A nanobody against a winged helix-turn-helix domain

A tyrosine on a helix near the N terminus is the landmark of this site, on a winged helix-turn-helix domain-containing protein from Eubacteriales. The binder is a nanobody of 122 residues. All structures and effects on binding described here are computed predictions, not measurements.

Target: MLNNNDYIILSSVRDKDNNLGLCKARGMTIDSLVDKSKLSTSTVRRSIKKLLDREFIDYGVRQINKNTFYVTEKGLMELKSVSKIIKIKGDNL

Starting nanobody: QVQLVESGGGSVQAGGSLRLSCAASGSTFIFFLMGWYRQAPGKQRELVAAIFVPGDTKYADFVKGRFTISRDNAKNTVYLQMNSLKPEDTAVYYCKAVSVTGGSGITAHHYWGQGTQVTVSS

Predicted structure:
């Protein structure tokens, strides 16, 4: 079961240009995800585990002995489904 | 439980400015989306501006360049800075917040404020 924080973290996996990190070279570390999402380290670590288990993210290129995470094709489709749902009531987004 | 409280509405002359605020109470989580909609008499409610985590913004075409949305996550508050106001901007402005959960399907939880009147006289 994914909660609101899990979707915040999934949507926060971004490259340096603020585009979704959709390949191994564009992954983020946990520290960068904490800074980007403004959620606690423990919350981010818990969500990363859930998102990995769902295959919405995967391991990217390591940064100085730190794991990174990027959004998979499954994760992208999940985010597209979120965008569709939040356009209820005539939203032009 | 979750309540959205708008403030900052009122009357202003054309060309003037207003700053709307919306504070969320009864929630300890950061919303996936916060934003502003407006509704003028006889018209459908329409998007004005939205801000997503981690900070992406979107604006309706009619307000591009005049309005700026921002949020303060520590205060669980969203703002709309409205500059160069026109009589066409007269409407009730509604704060919106959205949280998202997943299970067998994705569910969006929508929260609305009661609205604040903005009146722009010529």
């Amino acid at each position: 079961m994914l909660n609101n924080n899990d979707y915040i973290i999934l949507s926060s996996v971004r490259d340096k240009d603020n585009n979704l990190g959709l390949c191994k070279a564009r992954g983020m570390t946990i520290d960068s995800l904490v800074d980007k999402s403004k959620l606690s380290t423990s919350t981010v670590r818990r969500s990363i585990k859930k998102l990995l288990d769902r295959e919405f993210i995967d391991y990217g290129v390591r940064q100085i002995n730190k794991n990174t995470f990027y959004v998979t094709e499954k994760g992208l489709m999940e985010l597209k489904s979120v965008s569709k749902i939040i356009k209820i009531k005539g939203d032009n987004l | 439980q979750v309540q959205l409280v708008e403030s900052g509405g009122g009357s202003v002359q054309a060309g003037g400015s207003l700053r709307l605020s919306c504070a969320a109470s009864g929630s300890t989580f950061i919303f996936f989306l916060m934003g502003w909609y407006r509704q003028a008499p006889g018209k459908q409610r329409e998007l004005v501006a939205a801000i997503f985590v981690p900070g992406d913004t979107k604006y309706a075409d009619f307000v591009k360049g005049r309005f700026t949305i921002s949020r303060d996550n520590a205060k669980n508050t969203v703002y709309l800075q409205m500059n160069s106001l026109k009589p066409e901007d007269t409407a009730v402005y509604y704060c919106k917040a959205v949280s998202v959960t997943g299970g067998s399907g994705i569910t969006a939880h929508h929260y609305w404020g009661q609205g604040t009147q903005v009146t722009v006289s010529s």

Numbering is sequential along each chain, rather than by an antibody scheme. The target's Tyr7 and Ile8 lie on one helix and its Val82, Ile85 and Ile86 on another, followed by a C-terminal tail. Each design is compared with the baseline, the best design so far, and every mutation is in the binder.

1. Per the model, Pro54→Tyr in CDR2 weakens binding. Proline rests against the target's Arg14 and Lys36, whereas tyrosine lies against Ser11. The binder's Ile30 gains contact with the target's Leu39, apparently too little to compensate.

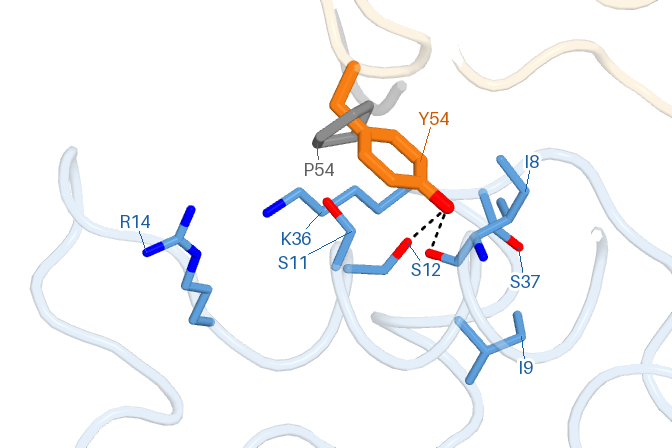
Pro54→Tyr near the target's Ser11, Arg14 and Lys36, with the old side chain gray, the new one orange and target residues blue. These views use one predicted model apiece and draw its polar contacts as dashes; only those that persist from model to model count as bonds in the text.

2. Incorporating Pro54→Gly is predicted to reduce affinity sharply. Glycine's backbone hydrogen-bonds to the target's Asn18, but the binder's Asp56 loses its own bond to that residue, and proline's packing is gone. Glycine probably also loosens the loop.

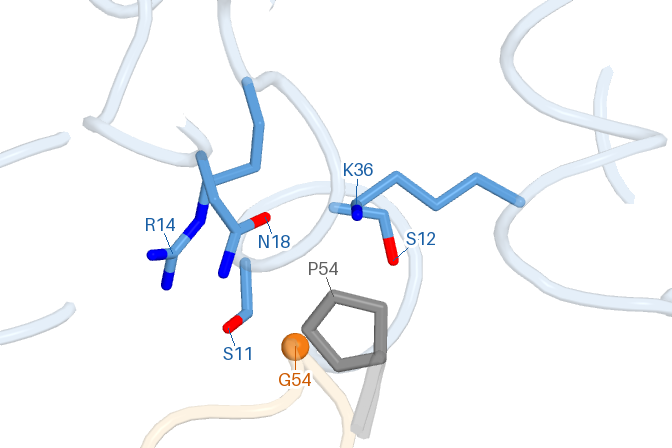
Pro54→Gly beside the target's Arg14, Asn18 and Lys36.

3. Introduced into the binder, Pro54→Trp leaves modelled affinity badly compromised. Tryptophan touches the target's Ser11 and Lys36 but not Arg14. The binder's Ala108 gains the target's Ile85 while its Ile30 loses Ile8, suggesting that the bulky ring shifts the wider interface.

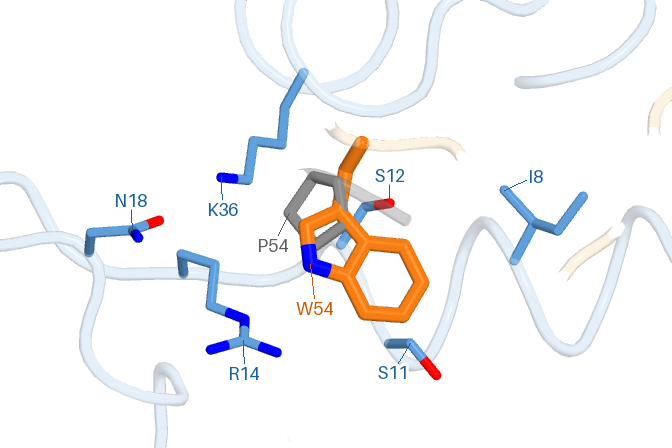
Pro54→Trp with the target's Ile8, Ser11, Arg14 and Lys36.

4. The Pro54→Thr variant is predicted to bind far worse. Threonine only grazes the target's Ser11, Arg14 and Asn18, and the binder's Asp56 again loses its bond to Asn18. Since small and large replacements both fall short, proline's compact shape and constrained backbone probably matter, and it stays.

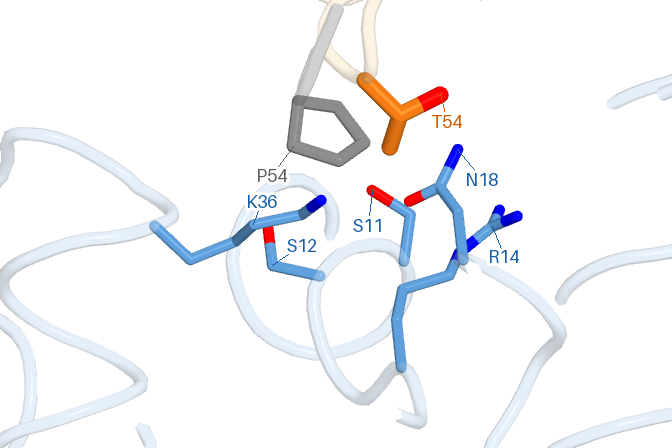
Pro54→Thr near the target's Ser11, Arg14 and Asn18.

5. As a result of Val100→Tyr in CDR3, much predicted affinity is lost. Valine nestles against the target's Tyr7 and Val82 while its backbone hydrogen-bonds to Asn4. The variant cannot be placed reliably, perhaps because an aromatic ring does not fit there.

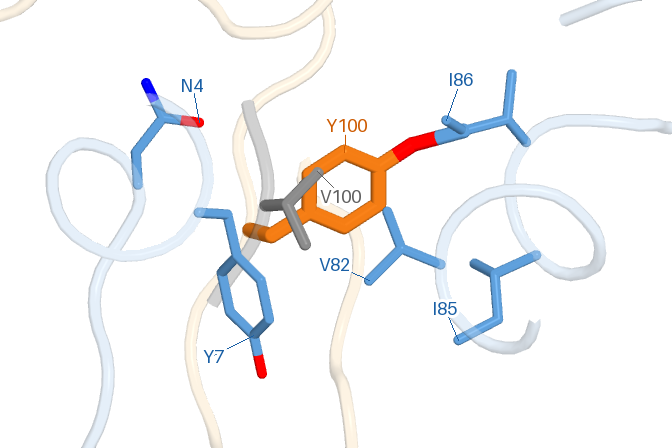
Val100→Tyr with the target's Asn4, Tyr7 and Val82.

6. Computed binding moves upward after Ala108→Val in CDR3. Alanine scarcely reaches the target's Ile85 and Ile86, while valine's extra methyl groups meet both, plausibly filling a hydrophobic gap. The binder's Lys96 also gains a salt bridge to the target's Asp91 and its His110 meets Lys89, although its Phe32 loses Ser11. This design becomes the baseline.

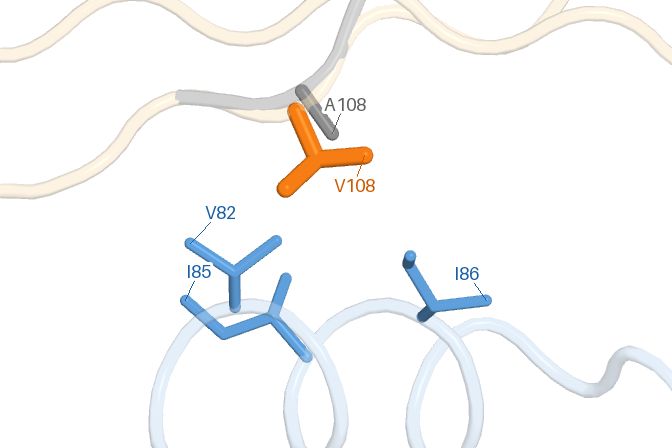
Ala108→Val beside the target's Ile85 and Ile86.

7. Phe32→Leu in CDR1 is expected to reduce affinity greatly. Phenylalanine spans the target's Tyr7, Ile8 and Val82, and leucine keeps only Ile8. The binder's Val53 and Pro54 also lose the target's Ser37 and Ser11, respectively. The ring seems necessary to bridge the two helices.

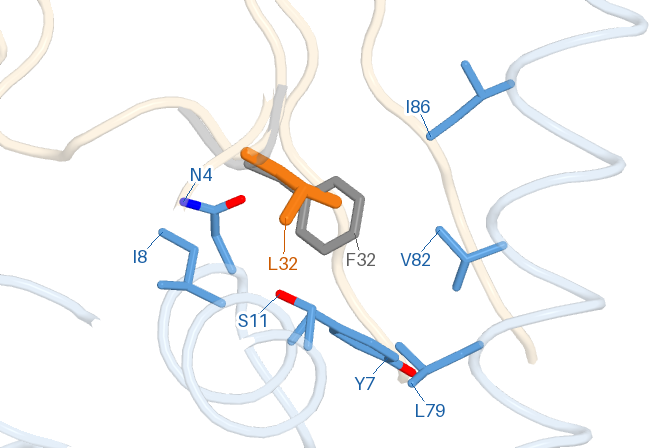
Phe32→Leu among the target's Tyr7, Ile8 and Val82.

8. Placed in CDR3, Thr101→Tyr improves predicted affinity. Threonine merely brushes the target's N-terminal residues, whereas tyrosine lies against Asn3 and Asn4. A flat ring with a polar tip is a plausible partner for these amide-bearing residues. Tyr101 joins Val108 in the baseline.

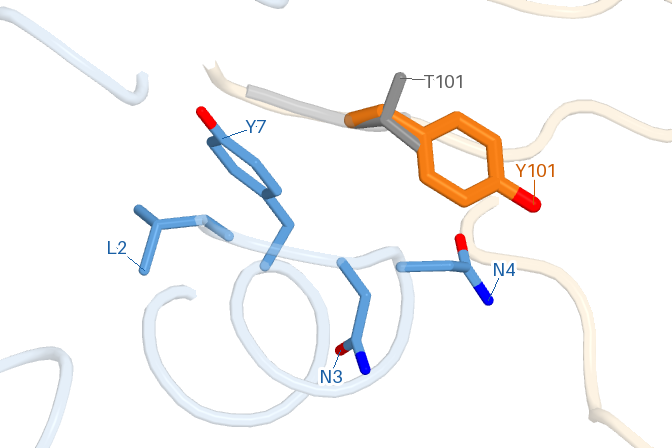
Thr101→Tyr beside the target's Asn3 and Asn4.

9. The Ile106→Met variant, also in CDR3, binds much worse in the model. Methionine keeps isoleucine's contacts with the target's Glu78, Ser81, Val82 and Ile85, and adds Tyr7. The contacts do not explain the loss, though ordering a more flexible side chain may carry a cost.

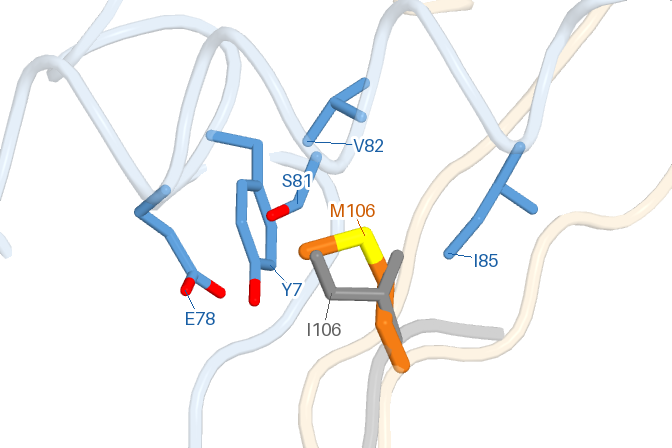
Ile106→Met with the target's Tyr7, Glu78, Ser81, Val82 and Ile85.

10. With Leu33→Arg in CDR1, predicted affinity falls steeply. Leucine in this baseline hardly meets the target's Leu93. Arginine reaches Ile86 and forms a salt bridge with Asp91, while the binder's Pro54 loses the target's Ser11. Burying a charge near hydrophobic residues may cost more than the bridge repays.

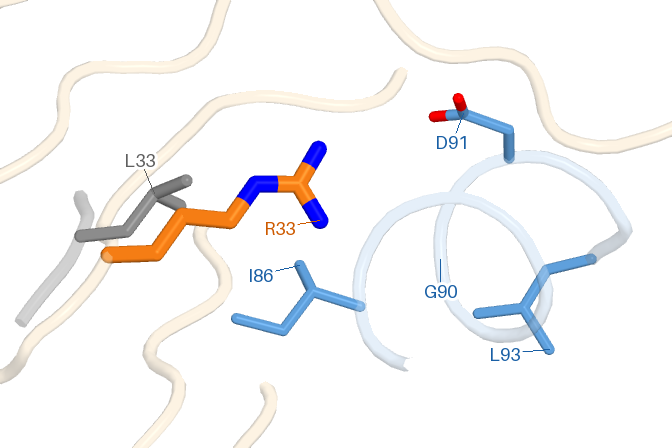
Leu33→Arg near the target's Ile86, Asp91 and Leu93.

11. Per the model, binding after Tyr101→Ile drops a long way. Isoleucine gives up the packing with the target's Asn3 and Asn4 and only skims Met1, Leu2 and Tyr7. The binder's Phe52 gains the target's Leu93, but its Pro54 loses Ser11. Like threonine, isoleucine branches close to the backbone and seems unable to cover what tyrosine's ring does.

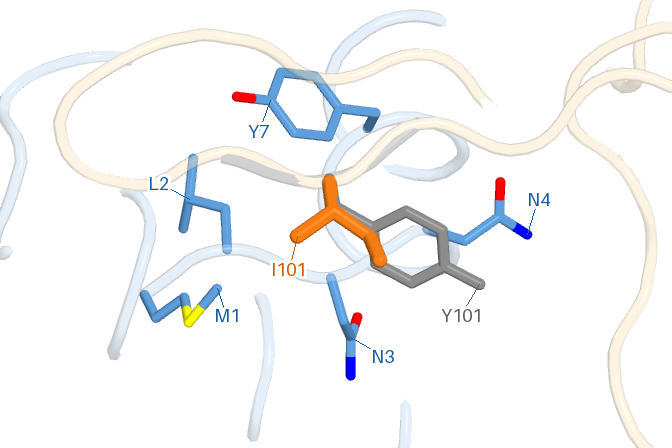
Tyr101→Ile with the target's Met1, Leu2, Asn3, Asn4 and Tyr7.

12. Incorporating Gly102→Phe in CDR3 is predicted to cut affinity severely. Glycine makes a backbone-to-backbone hydrogen bond with the target's Leu2, and the variant has no trustworthy pose. That close approach may leave no room for a large side chain, or may need glycine's backbone freedom.

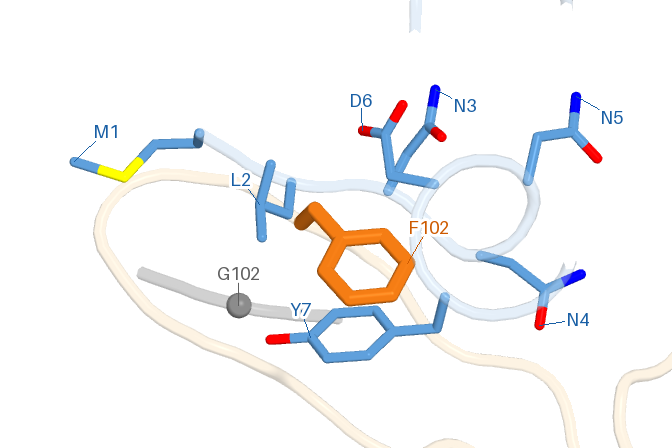
Gly102→Phe laid onto the earlier design's pose, near the target's Leu2, Asn3 and Asn4.

13. Introduced again, now with Tyr101 present, Phe32→Leu gives a far lower computed affinity. Leucine once more holds the target's Ile8 but loses Tyr7 and Val82, and the same CDR2 contacts with Ser37 and Ser11 disappear. Tyr101 evidently cannot make up for the missing ring.

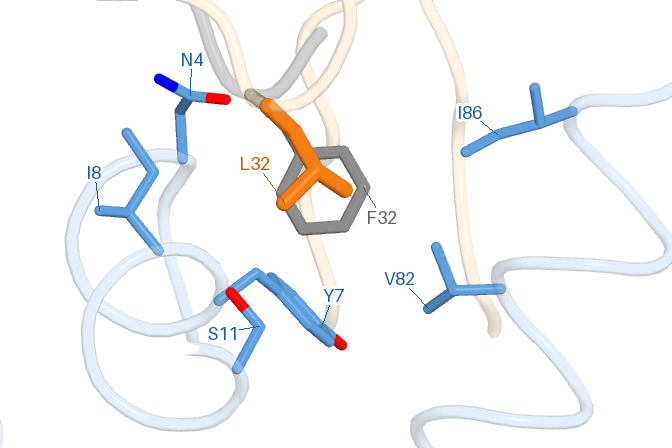
Phe32→Leu with the target's Tyr7, Ile8, Ser11 and Val82.

14. The Val100→Ala variant is predicted to be a much weaker binder. Alanine preserves the backbone bonds to the target's Asn4 and the contact with Tyr7, but no longer reaches Val82. The binder's Val53 also loses the target's Ser37. The hydrogen bonds appear insufficient without valine's packing.

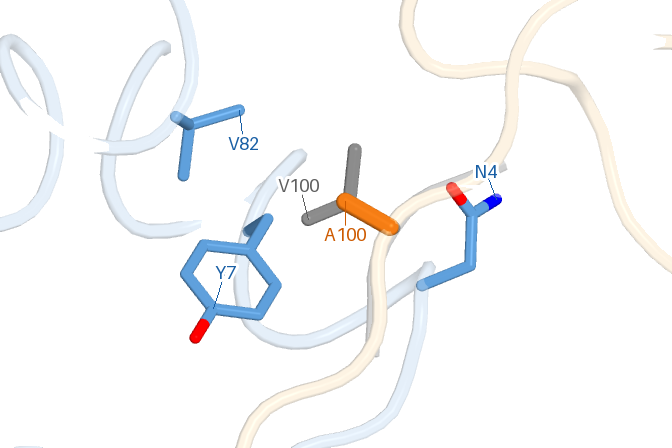
Val100→Ala with the target's Asn4, Tyr7 and Val82.

15. As a result of Val100→Arg, modelled affinity suffers a large loss. Valine's fit against the target's Asn4, Tyr7 and Val82 gives way to an uncertain pose, so no new contacts can be trusted. Together with tyrosine and alanine, this suggests a nonpolar space of about valine's size.

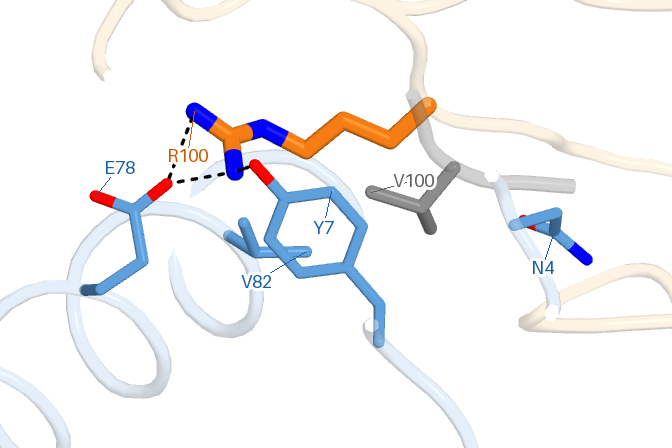
Val100→Arg near the target's Asn4, Tyr7, Glu78 and Val82.

16. In the model, Lys58→Asn in CDR2 strengthens binding. Lysine touches the target's Leu93 but sits near the like-charged Lys87. Neutral asparagine lies against Ile88 and hydrogen-bonds to the backbone of Lys89. The binder's Leu47 and Ala50 also gain the target's Ile88, and its Phe52 gains Ile86. Relief of repulsion and a better-seated tail probably both contribute, and Asn58 enters the baseline.

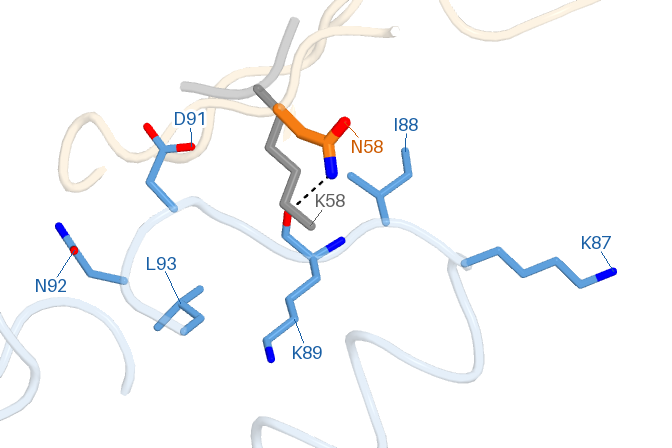
Lys58→Asn beside the target's Lys87, Ile88, Lys89 and Leu93.

17. Phe31→Glu in CDR1 is expected to lower affinity markedly. Both side chains make only glancing contact with the target's Asn4 and Ile8, while the binder's Asp56 loses a hydrogen bond to the backbone of the target's Asn92. The local contacts offer no explanation, though phenylalanine may support the loop's shape.

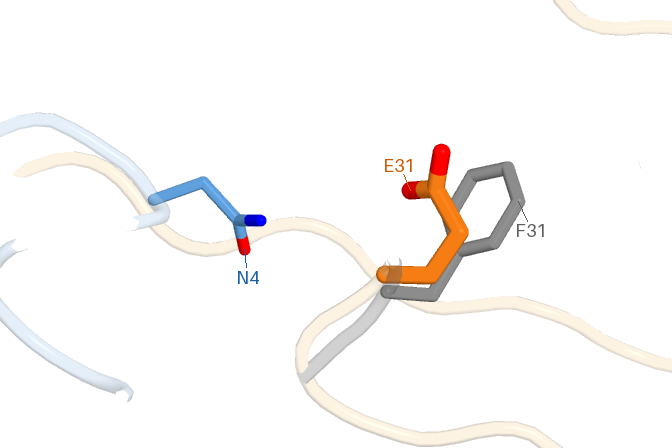
Phe31→Glu near the target's Asn4.

18. Introduced into the binder, Asn58→Asp heavily compromises predicted affinity. Aspartate keeps the bond to the target's Lys89 backbone, and the binder's Thr57 gains one to the target's Asn92. However, binder positions 47, 50 and 58 all lose the target's Ile88, and Ile30 loses the target's Leu39. A negative charge may sit poorly by Ile88 and the acidic Asp91.

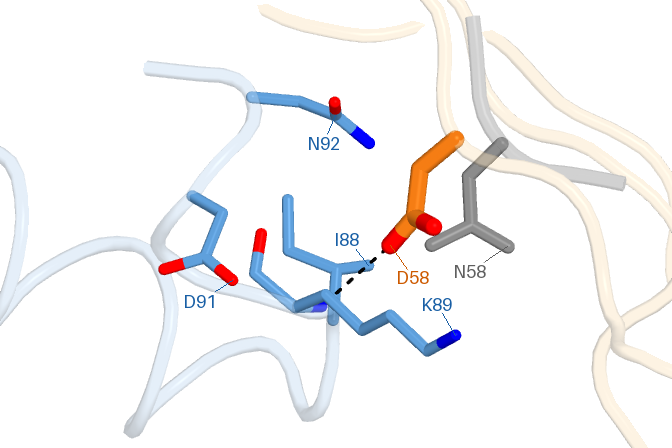
Asn58→Asp with the target's Ile88, Lys89, Asp91 and Asn92.

19. The Asn58→Gly variant is predicted to bind worse. Glycine makes no lasting contact where asparagine holds the target's Ile88 and Lys89. The binder's Ala50 loses the target's Ile88 and its Phe52 loses Ile86 and Lys89, although its Val98 gains Ile86. Asparagine thus seems to offer more than the mere absence of charge, and it stays.

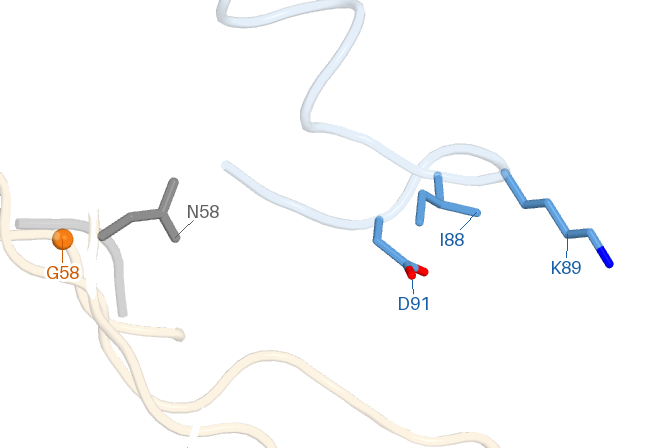
Asn58→Gly near the target's Ile88, Lys89 and Asp91.

The best design overall is design 16, carrying Ala108→Val, Thr101→Tyr and Lys58→Asn. It is predicted to bind far better than the starting nanobody, with a confidently modelled interface.

Final nanobody: QVQLVESGGGSVQAGGSLRLSCAASGSTFIFFLMGWYRQAPGKQRELVAAIFVPGDTNYADFVKGRFTISRDNAKNTVYLQMNSLKPEDTAVYYCKAVSVYGGSGITVHHYWGQGTQVTVSS

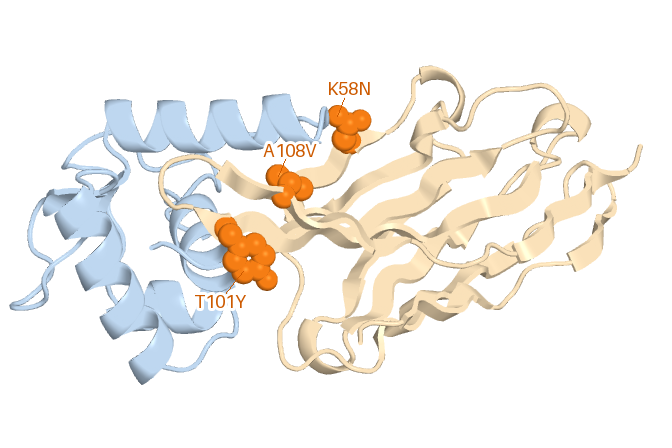
The final complex, with the target pale blue, the binder pale orange and the side chains that differ from the start as orange spheres.

The predictions favor closely fitted hydrophobic side chains across the target's two helices. In the binder, that means an aromatic Phe32 spanning the target's Tyr7, Ile8 and Val82, a compact Val100 against Tyr7 and Val82, a branched Ile106 along the Glu78 to Ile85 stretch, and Val108 on Ile85 and Ile86.

At the target's N terminus, they favor backbone hydrogen bonds from the binder's Val100 and Gly102, with a tyrosine ring between them. In CDR2, they favor proline at 54 beside the target's Arg14, and a neutral amide at 58 that bonds to the tail's backbone while the target's Ile88 rests on the binder's Leu47 and Ala50.

They disfavor bulk at binder positions 54, 100 and 102, smaller side chains at 32, 54, 58 and 100, isoleucine at 101, methionine at 106, and the charges tried at 31, 33, 58 and 100. On this target, an extra contact or salt bridge is not enough to raise predicted affinity, and the mutations that do raise it are uncharged side chains that meet nearby surface their predecessors missed.